# Mutating a nanobody against a DUF1579 domain-containing protein

Target, a DUF1579 domain-containing protein: MHKHKAGPIFVALVVWLGWSATSAEARERIEFESVHINMVTSFDTLIVGDNADRFIALMRAQGAGRRISGPVEPPYSIEIWGTGDYADGMGEETGYGKFIFEDGSAFFEEWTGTAQNNRAVGTAIYYDGSGRFEGMTGGSNWDCTSMGDRFSCDVEGWIEVP

Starting nanobody, numbered sequentially along its chain: QVQLQESGGGLVQAGGSLRLSCAASGNIYSGTPVGWYRQAPGKEREFVAGIGFVNTVYADSVKGRFTISRDNAKNTVYLQMNSLKPEDTAVYYCAAGTFSSGFKYWGQGTQVTVSS

Predicted structure:
Amino acid sequence: MHKHKAGPIFVALVVWLGWSATSAEARERIEFESVHINMVTSFDTLIVGDNADRFIALMRAQGAGRRISGPVEPPYSIEIWGTGDYADGMGEETGYGKFIFEDGSAFFEEWTGTAQNNRAVGTAIYYDGSGRFEGMTGGSNWDCTSMGDRFSCDVEGWIEVP
Amino acid sequence: QVQLQESGGGLVQAGGSLRLSCAASGNIYSGTPVGWYRQAPGKEREFVAGIGFVNTVYADSVKGRFTISRDNAKNTVYLQMNSLKPEDTAVYYCAAGTFSSGFKYWGQGTQVTVSS
Repeated sequence: MHKHKAGPIFVALVVWLGWSATSAEARERIEFESVHINMVTSFDTLIVGDNADRFIALMRAQGAGRRISGPVEPPYSIEIWGTGDYADGMGEETGYGKFIFEDGSAFFEEWTGTAQNNRAVGTAIYYDGSGRFEGMTGGSNWDCTSMGDRFSCDVEGWIEVP
Repeated sequence: QVQLQESGGGLVQAGGSLRLSCAASGNIYSGTPVGWYRQAPGKEREFVAGIGFVNTVYADSVKGRFTISRDNAKNTVYLQMNSLKPEDTAVYYCAAGTFSSGFKYWGQGTQVTVSS
């Protein structure tokens, strides 16, 4: 189980090629943590005619975000569009979001997650950046706690801008 | 916070009627699904009726006898129970669901007793 074998070939090539970086054109990677506070503004449900613990829903929410680590940002606005399928005290959720920053720059997210016991956890992929986010990519992990029609999310994310 | 309180239970003779109310406080019910459940002693809790934003659903044992309705101005859901039978005797609970939990918020229950 404890084998120390030097790989015969990989050392020379890695030293040669991997350490030459062009400083001028590298995409900037930004990592951050944020808190998002959102309010559900609509929640339209359809109860499924089975054992009655199942319903499906369309949801909208709005809120604001604040960075707590990474580059400083003024607070930014959030819009959320979601769907969910809830059974047995659990939910499968998917949707979209839009973040609009103080200078008018914006980007969208596509998110997916699972919900149970007033907590939802999931991931997002960022897309369709504008302004200072044009051409950006990114994503996040998010973890939200619900209090009635409000929810607070801890977000760990990253973006790359050309 | 969401809190639910049932009311309207009591003792009634078979064939009679009762109307239960589920009053909500807090930030719910403009589309939040509400279900009525019941539990008789020694039995599992069972679904009775539910109301979503766009539909209502009933357990087979109560179809045609029970009607669920909602008054959004009062944040209250009602269960009208007609043609009551002794087997309808139970503690009745209301429950509300959210986008983050399914049916999570429960009332304390109200006793319905149907005598023969």

All structures and binding outcomes here are computed predictions, not measurements.

## Round 1: G52Y

Q: What is the expected binding outcome of G52Y, in CDR2?

A: Probably greatly diminished binding, so the starting nanobody remains the working design. Binder G52 only grazes target T45 and I47. With tyrosine, no reliable complex is predicted, which suggests there is no room for a ring.

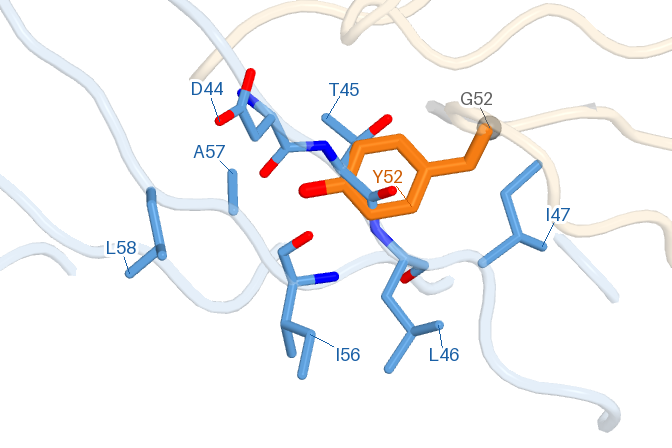
G52Y laid onto the earlier pose near target D44 to I47 and I56 to L58, with the old residue gray, the new orange and the target blue. These views use one predicted model apiece and draw its polar contacts as dashes; a bond that most other predictions lack is treated as absent in the text.

## Round 2: G52N

Q: Is the G52N variant expected to keep, gain or lose binding?

A: Likely to lose a great deal, so glycine stays. Asparagine is smaller than tyrosine, yet the light contact with target T45 and I47 again gives way to an uncertain placement.

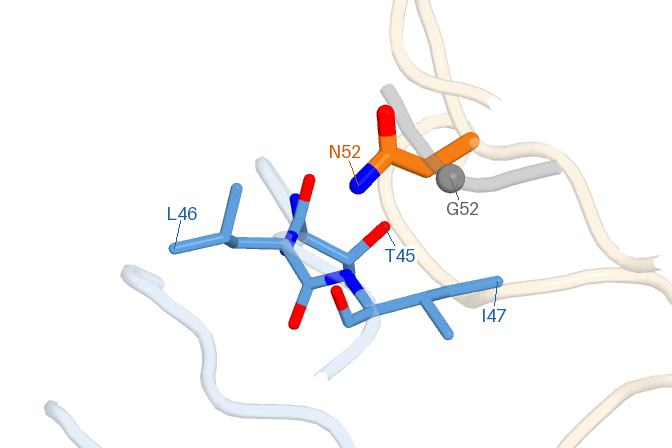
G52N laid onto the earlier pose beside target T45, L46 and I47.

## Round 3: G52K

Q: Is predicted binding impaired by G52K?

A: Yes, severely, and we discard it. Lysine can bend, but it too yields no trustworthy complex. Flexibility apparently cannot make up for bulk beside target T45 and I47.

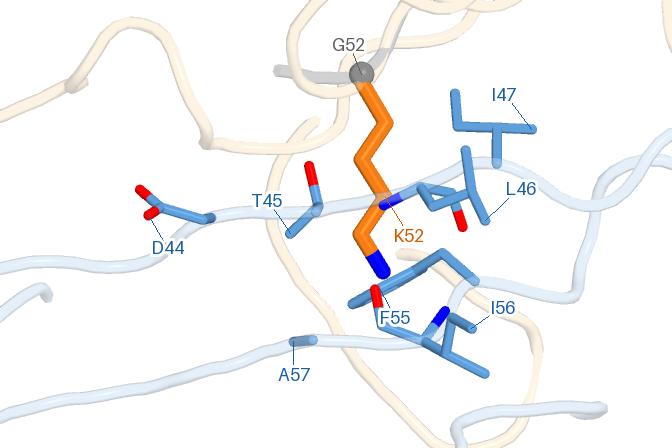
K52 of the G52K variant, overlaid on the earlier pose near target T45, I47 and F55.

## Round 4: F53S

Q: Hypothetically, would F53S, in CDR2, make binding worse or better?

A: Better, by prediction, and F53S joins the working design. Phenylalanine lay against target D44 and T45. Serine keeps the D44 contact and the main-chain hydrogen bonds to T45, and adds a bond from its hydroxyl to the T45 backbone. A small polar side chain plausibly suits this polar stretch of strand.

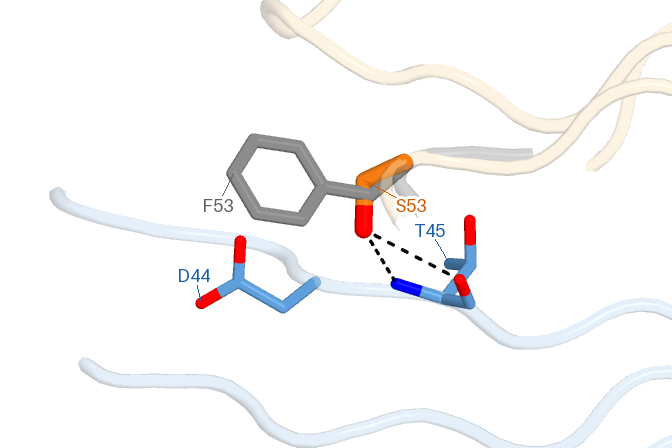
F53S beside target D44 and T45.

## Round 5: G52A

Q: What should we expect of binding with G52A?

A: Probably no change, so we keep glycine. Alanine turns a glancing contact into packing against target T45, L46 and I47, while binder N27 gains a hydrogen bond to target R150. A methyl group seems to fit without adding any advantage.

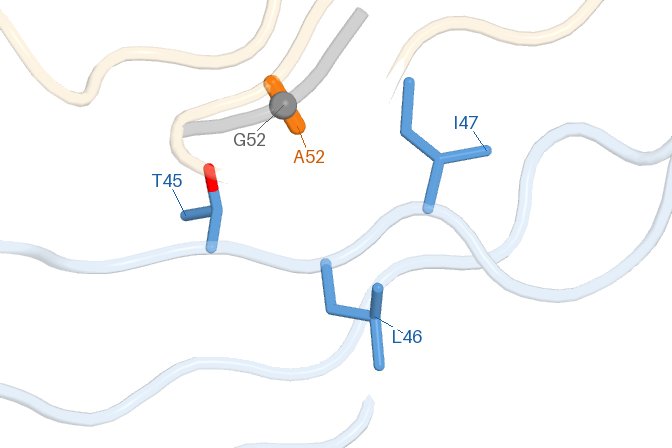
G52A beside target T45, L46 and I47.

## Round 6: I51F

Q: Would you expect I51F, in CDR2, to keep, gain or lose binding?

A: Likely to lose binding, so isoleucine stays. Both side chains merely brush target I47, and the contacts do not explain the loss.

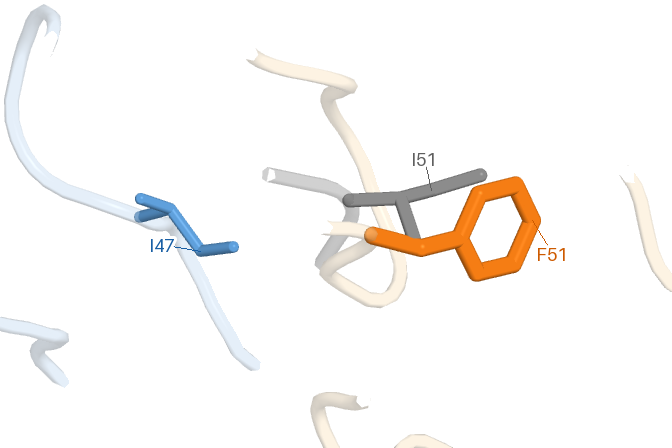
I51F near target I47.

## Round 7: G97S

Q: Is modelled binding impaired by G97S, in CDR3?

A: No, it's preserved, though we leave the mutation behind. Glycine skimmed target F43 and F55, and serine settles against F55. Binder K104 gains a salt bridge to target D53, but binder F103 loses its contact with target F55, so the changes may cancel.

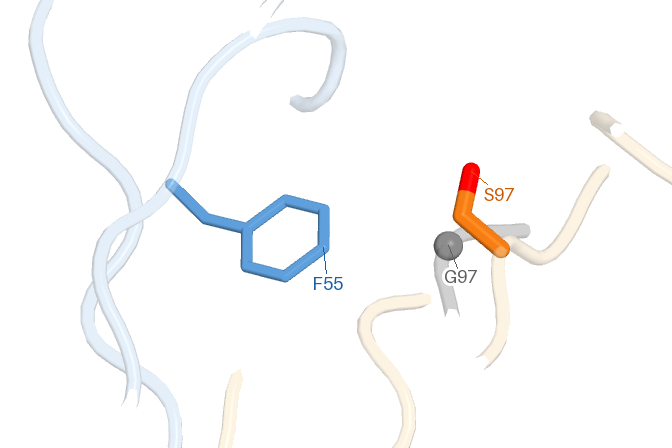
G97S beside target F55.

## Round 8: P33V

Q: Would P33V, in CDR1, make this a worse binder or a better one?

A: Better, as modelled, and we carry it forward. Proline contacted target F43, T45 and F55, whereas valine meets T45, I47 and F55. Its branched hydrocarbon may fit this largely nonpolar patch more comfortably. The gain comes even though binder S101 loses its hydrogen bond to target N118.

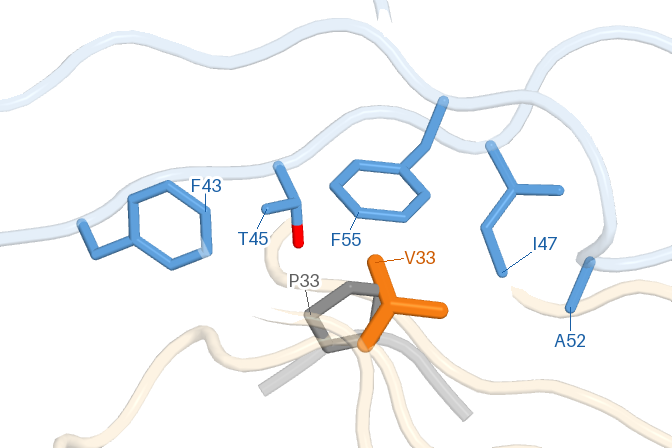
P33V among target F43, T45, I47, A52 and F55.

## Round 9: T98G

Q: What is the expected outcome of T98G, in CDR3?

A: Probably unchanged binding, and threonine stays. It lay at the fringe of target F43, F55 and Y86, and glycine remains in faint contact with F43 and F55. This side chain appears to contribute little.

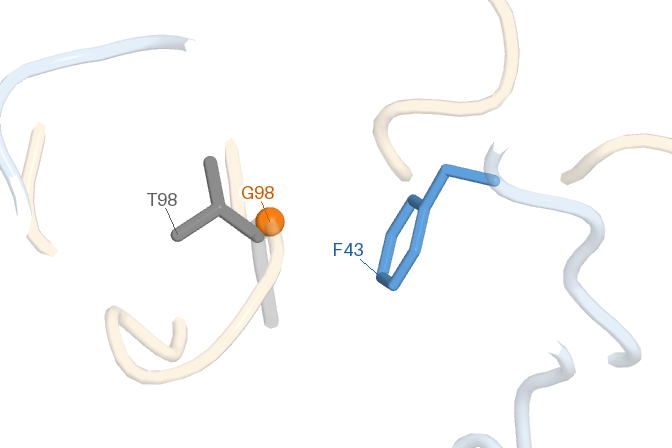
T98G near target F43.

## Round 10: F103S

Q: Is F103S, in CDR3, predicted to keep, gain or lose binding?

A: Likely to keep it, and the working design stands. The ring's contact with target A52 is traded for a serine hydrogen bond to target N117, and binder G102 gains a backbone bond to target G89. Polar contacts may compensate for the lost packing.

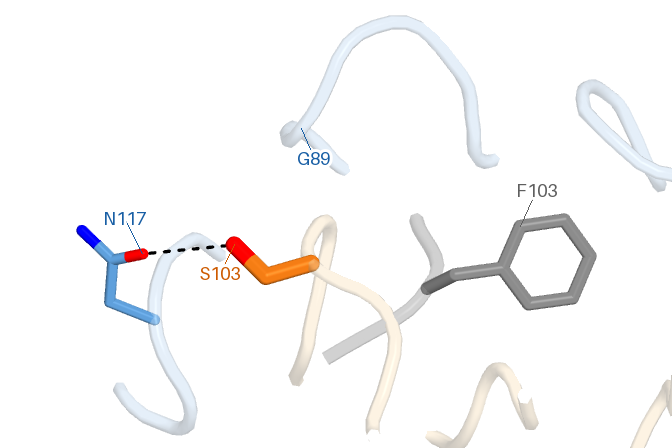
F103S near target G89 and N117, with the old binder laid onto the new pose.

## Round 11: T32R

Q: Does T32R, in CDR1, impair predicted binding?

A: Yes, it does, so we drop it. Threonine hardly reached target F43, while arginine rests against it and hydrogen-bonds to the backbone of target G148. These gains do not explain the loss; perhaps accommodating a long, charged side chain costs more than they return.

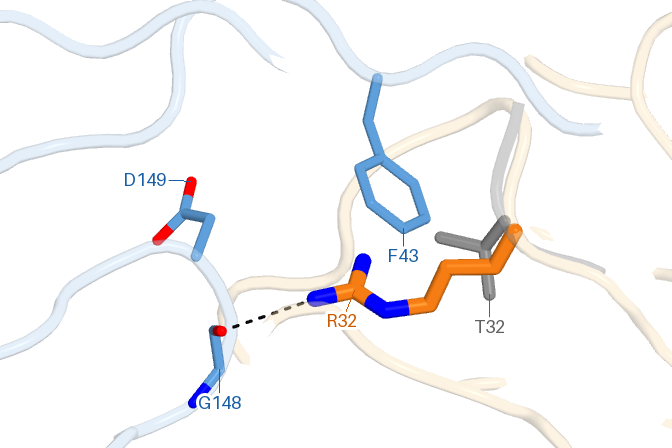
T32R with target F43, G148 and D149.

## Round 12: Y29R

Q: Hypothetically, would Y29R, also in CDR1, leave binding worse or better?

A: Worse, by prediction, and it is not kept. Tyrosine lay against target V40, F43 and D149. Arginine retains these, reaches target T41 and S42, hydrogen-bonds to the V40 backbone and forms a salt bridge with D149. One possible cost is holding a flexible, charged side chain beside nonpolar V40 and F43.

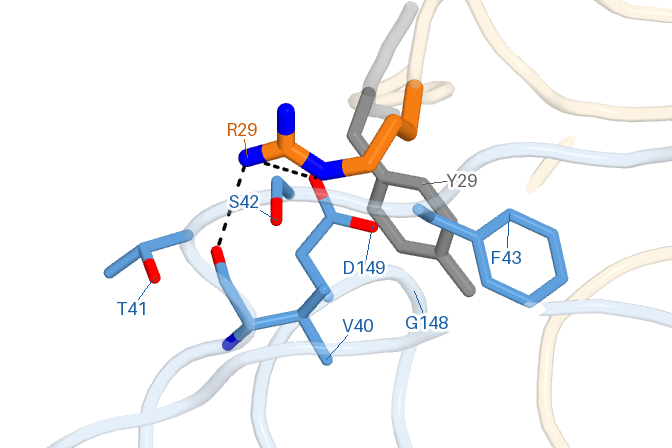
Y29R alongside target V40 to F43, G148 and D149.

## Round 13: G52E

Q: What binding outcome is expected from G52E?

A: Probably much weaker binding, so glycine remains. Where glycine just met target T45 and I47, glutamate leaves no dependable arrangement. Lysine fared similarly with the opposite charge, which points to size as the problem.

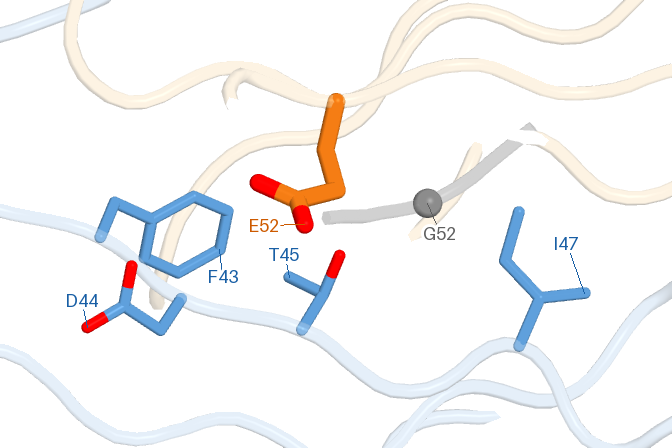
G52E near target F43, D44, T45 and I47.

## Round 14: G52R

Q: Should we expect G52R to keep, gain or lose binding?

A: Likely to lose it heavily, and we set it aside. The arginine variant cannot be placed with confidence either. Presumably CDR2 must lie so close to target T45 and I47 that only a very small residue fits.

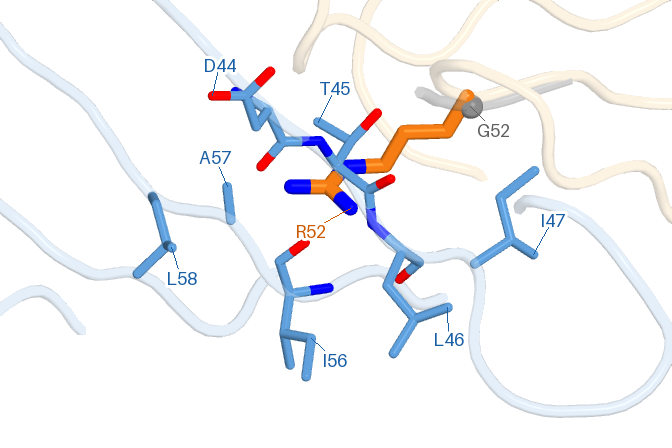
G52R laid onto the earlier pose near target D44 to I47 and I56 to L58.

## Round 15: G102I

Q: Is computed binding impaired by G102I, in CDR3?

A: No, it's preserved, and the working design stays as it is. Glycine grazed target Y86 and G89, while isoleucine presses against both and against M90. Binder S101 also regains its hydrogen bond to target N118. The contacts leave it unclear why no benefit follows.

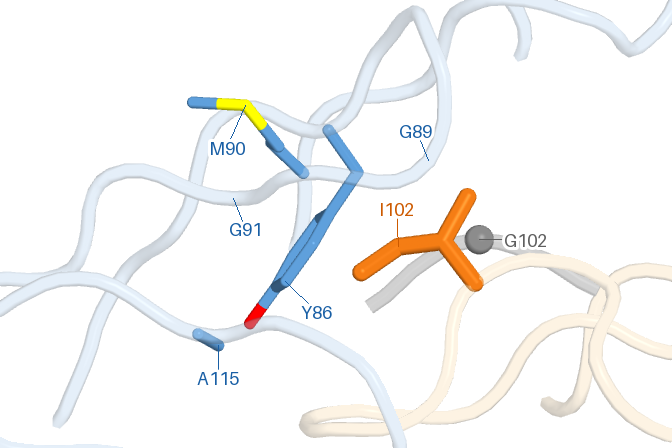
G102I with target Y86, G89, M90, G91 and A115.

## Round 16: Y29P

Q: Would Y29P make the nanobody worse at binding or better?

A: Better, in the prediction, and it enters the working design. Proline contacts target V40, F43 and D149 just as tyrosine did, so the partners alone do not explain the gain. Its compact, nonpolar ring restricts the backbone and may steady CDR1 in a way that tyrosine and arginine cannot.

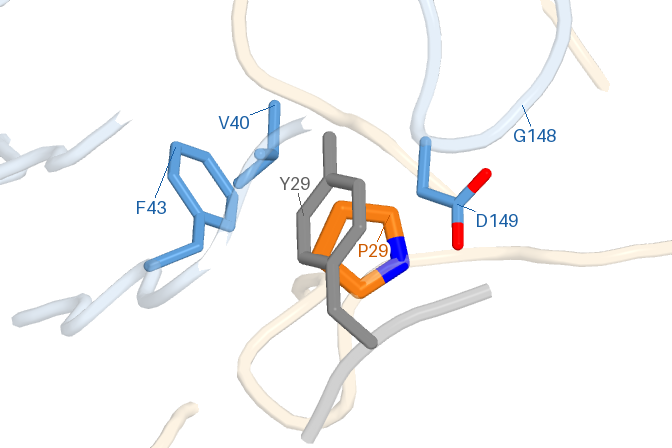
Y29P beside target V40, F43, G148 and D149.

## Round 17: T32S

Q: What is T32S expected to do to binding?

A: Probably leave it unchanged, so we retain threonine. Serine keeps the marginal contact with target F43 and also brushes T45, while binder S100 gains a hydrogen bond to target E93. Either small hydroxyl side chain seems acceptable here.

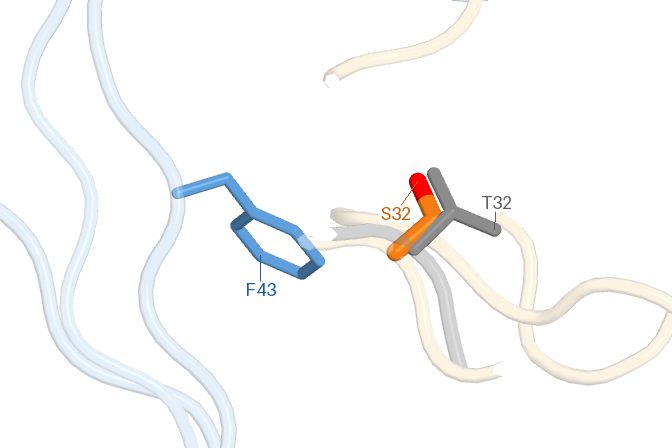
T32S near target F43.

## Round 18: K104S

Q: Is K104S, in CDR3, expected to keep, gain or lose binding?

A: Likely to gain binding, and we adopt it. Lysine and serine both only skirt target N117 and N118, so the effect may be indirect. Binder V33 now reaches target A52, and framework residue Y37 exchanges its hydrogen bond to the target D53 side chain for bonds to target N51 and the D53 backbone. The shorter side chain may let the nanobody seat itself a little differently.

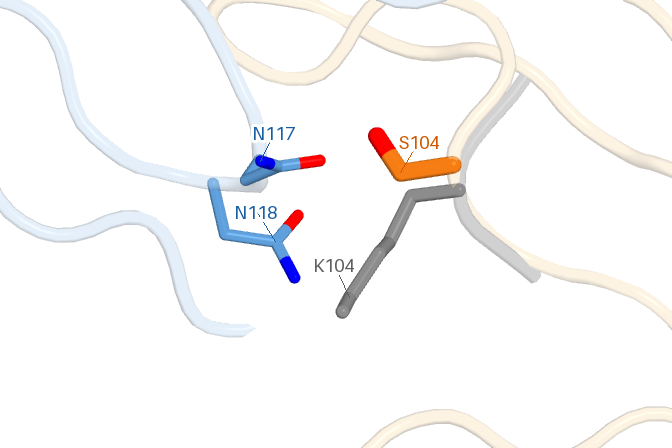
K104S near target N117 and N118.

## Y29P+P33V+F53S+K104S

The best design overall: QVQLQESGGGLVQAGGSLRLSCAASGNIPSGTVVGWYRQAPGKEREFVAGIGSVNTVYADSVKGRFTISRDNAKNTVYLQMNSLKPEDTAVYYCAAGTFSSGFSYWGQGTQVTVSS

It is predicted to bind far better than the starting nanobody, and its interface is modelled with confidence.

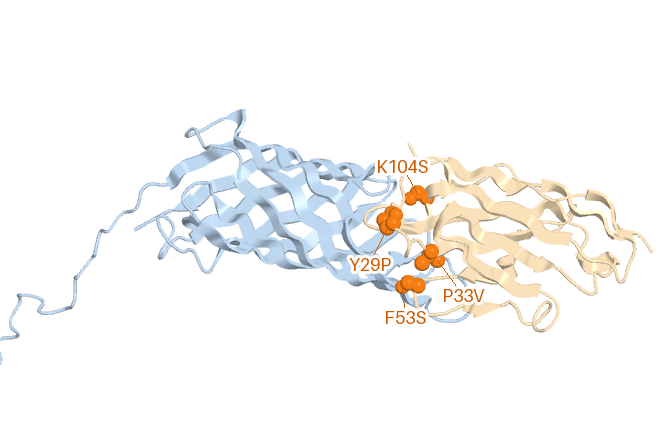
The whole complex, with the target pale blue, the binder pale orange and the side chains of Y29P+P33V+F53S+K104S as orange spheres.

## What this target wants from a binder

The predictions favor a CDR2 that lies close along the target strand from D44 to I47. Binder S53 and V54 pair with the backbone of target T45, and binder N55 bonds to that of target I47. Serine is preferred to phenylalanine at binder position 53, and position 52 calls for glycine or alanine.

They also favor compact nonpolar residues in CDR1: proline at 29 against target V40 and F43, and valine at 33 against target I47 and F55. In CDR3, F99 covers target F43, M59, Y86 and W111, while the hydroxyl-bearing binder residues Y37, S100, S101 and Y105 supply hydrogen bonds, though none of these was mutated. Serine is preferred to lysine at binder position 104, while positions 97, 98, 102 and 103 tolerate the substitutions tried.

Above all, the predictions argue against anything larger than alanine at binder position 52. They also disfavor phenylalanine at 51 and arginine at 29 or 32, even where arginine adds contacts.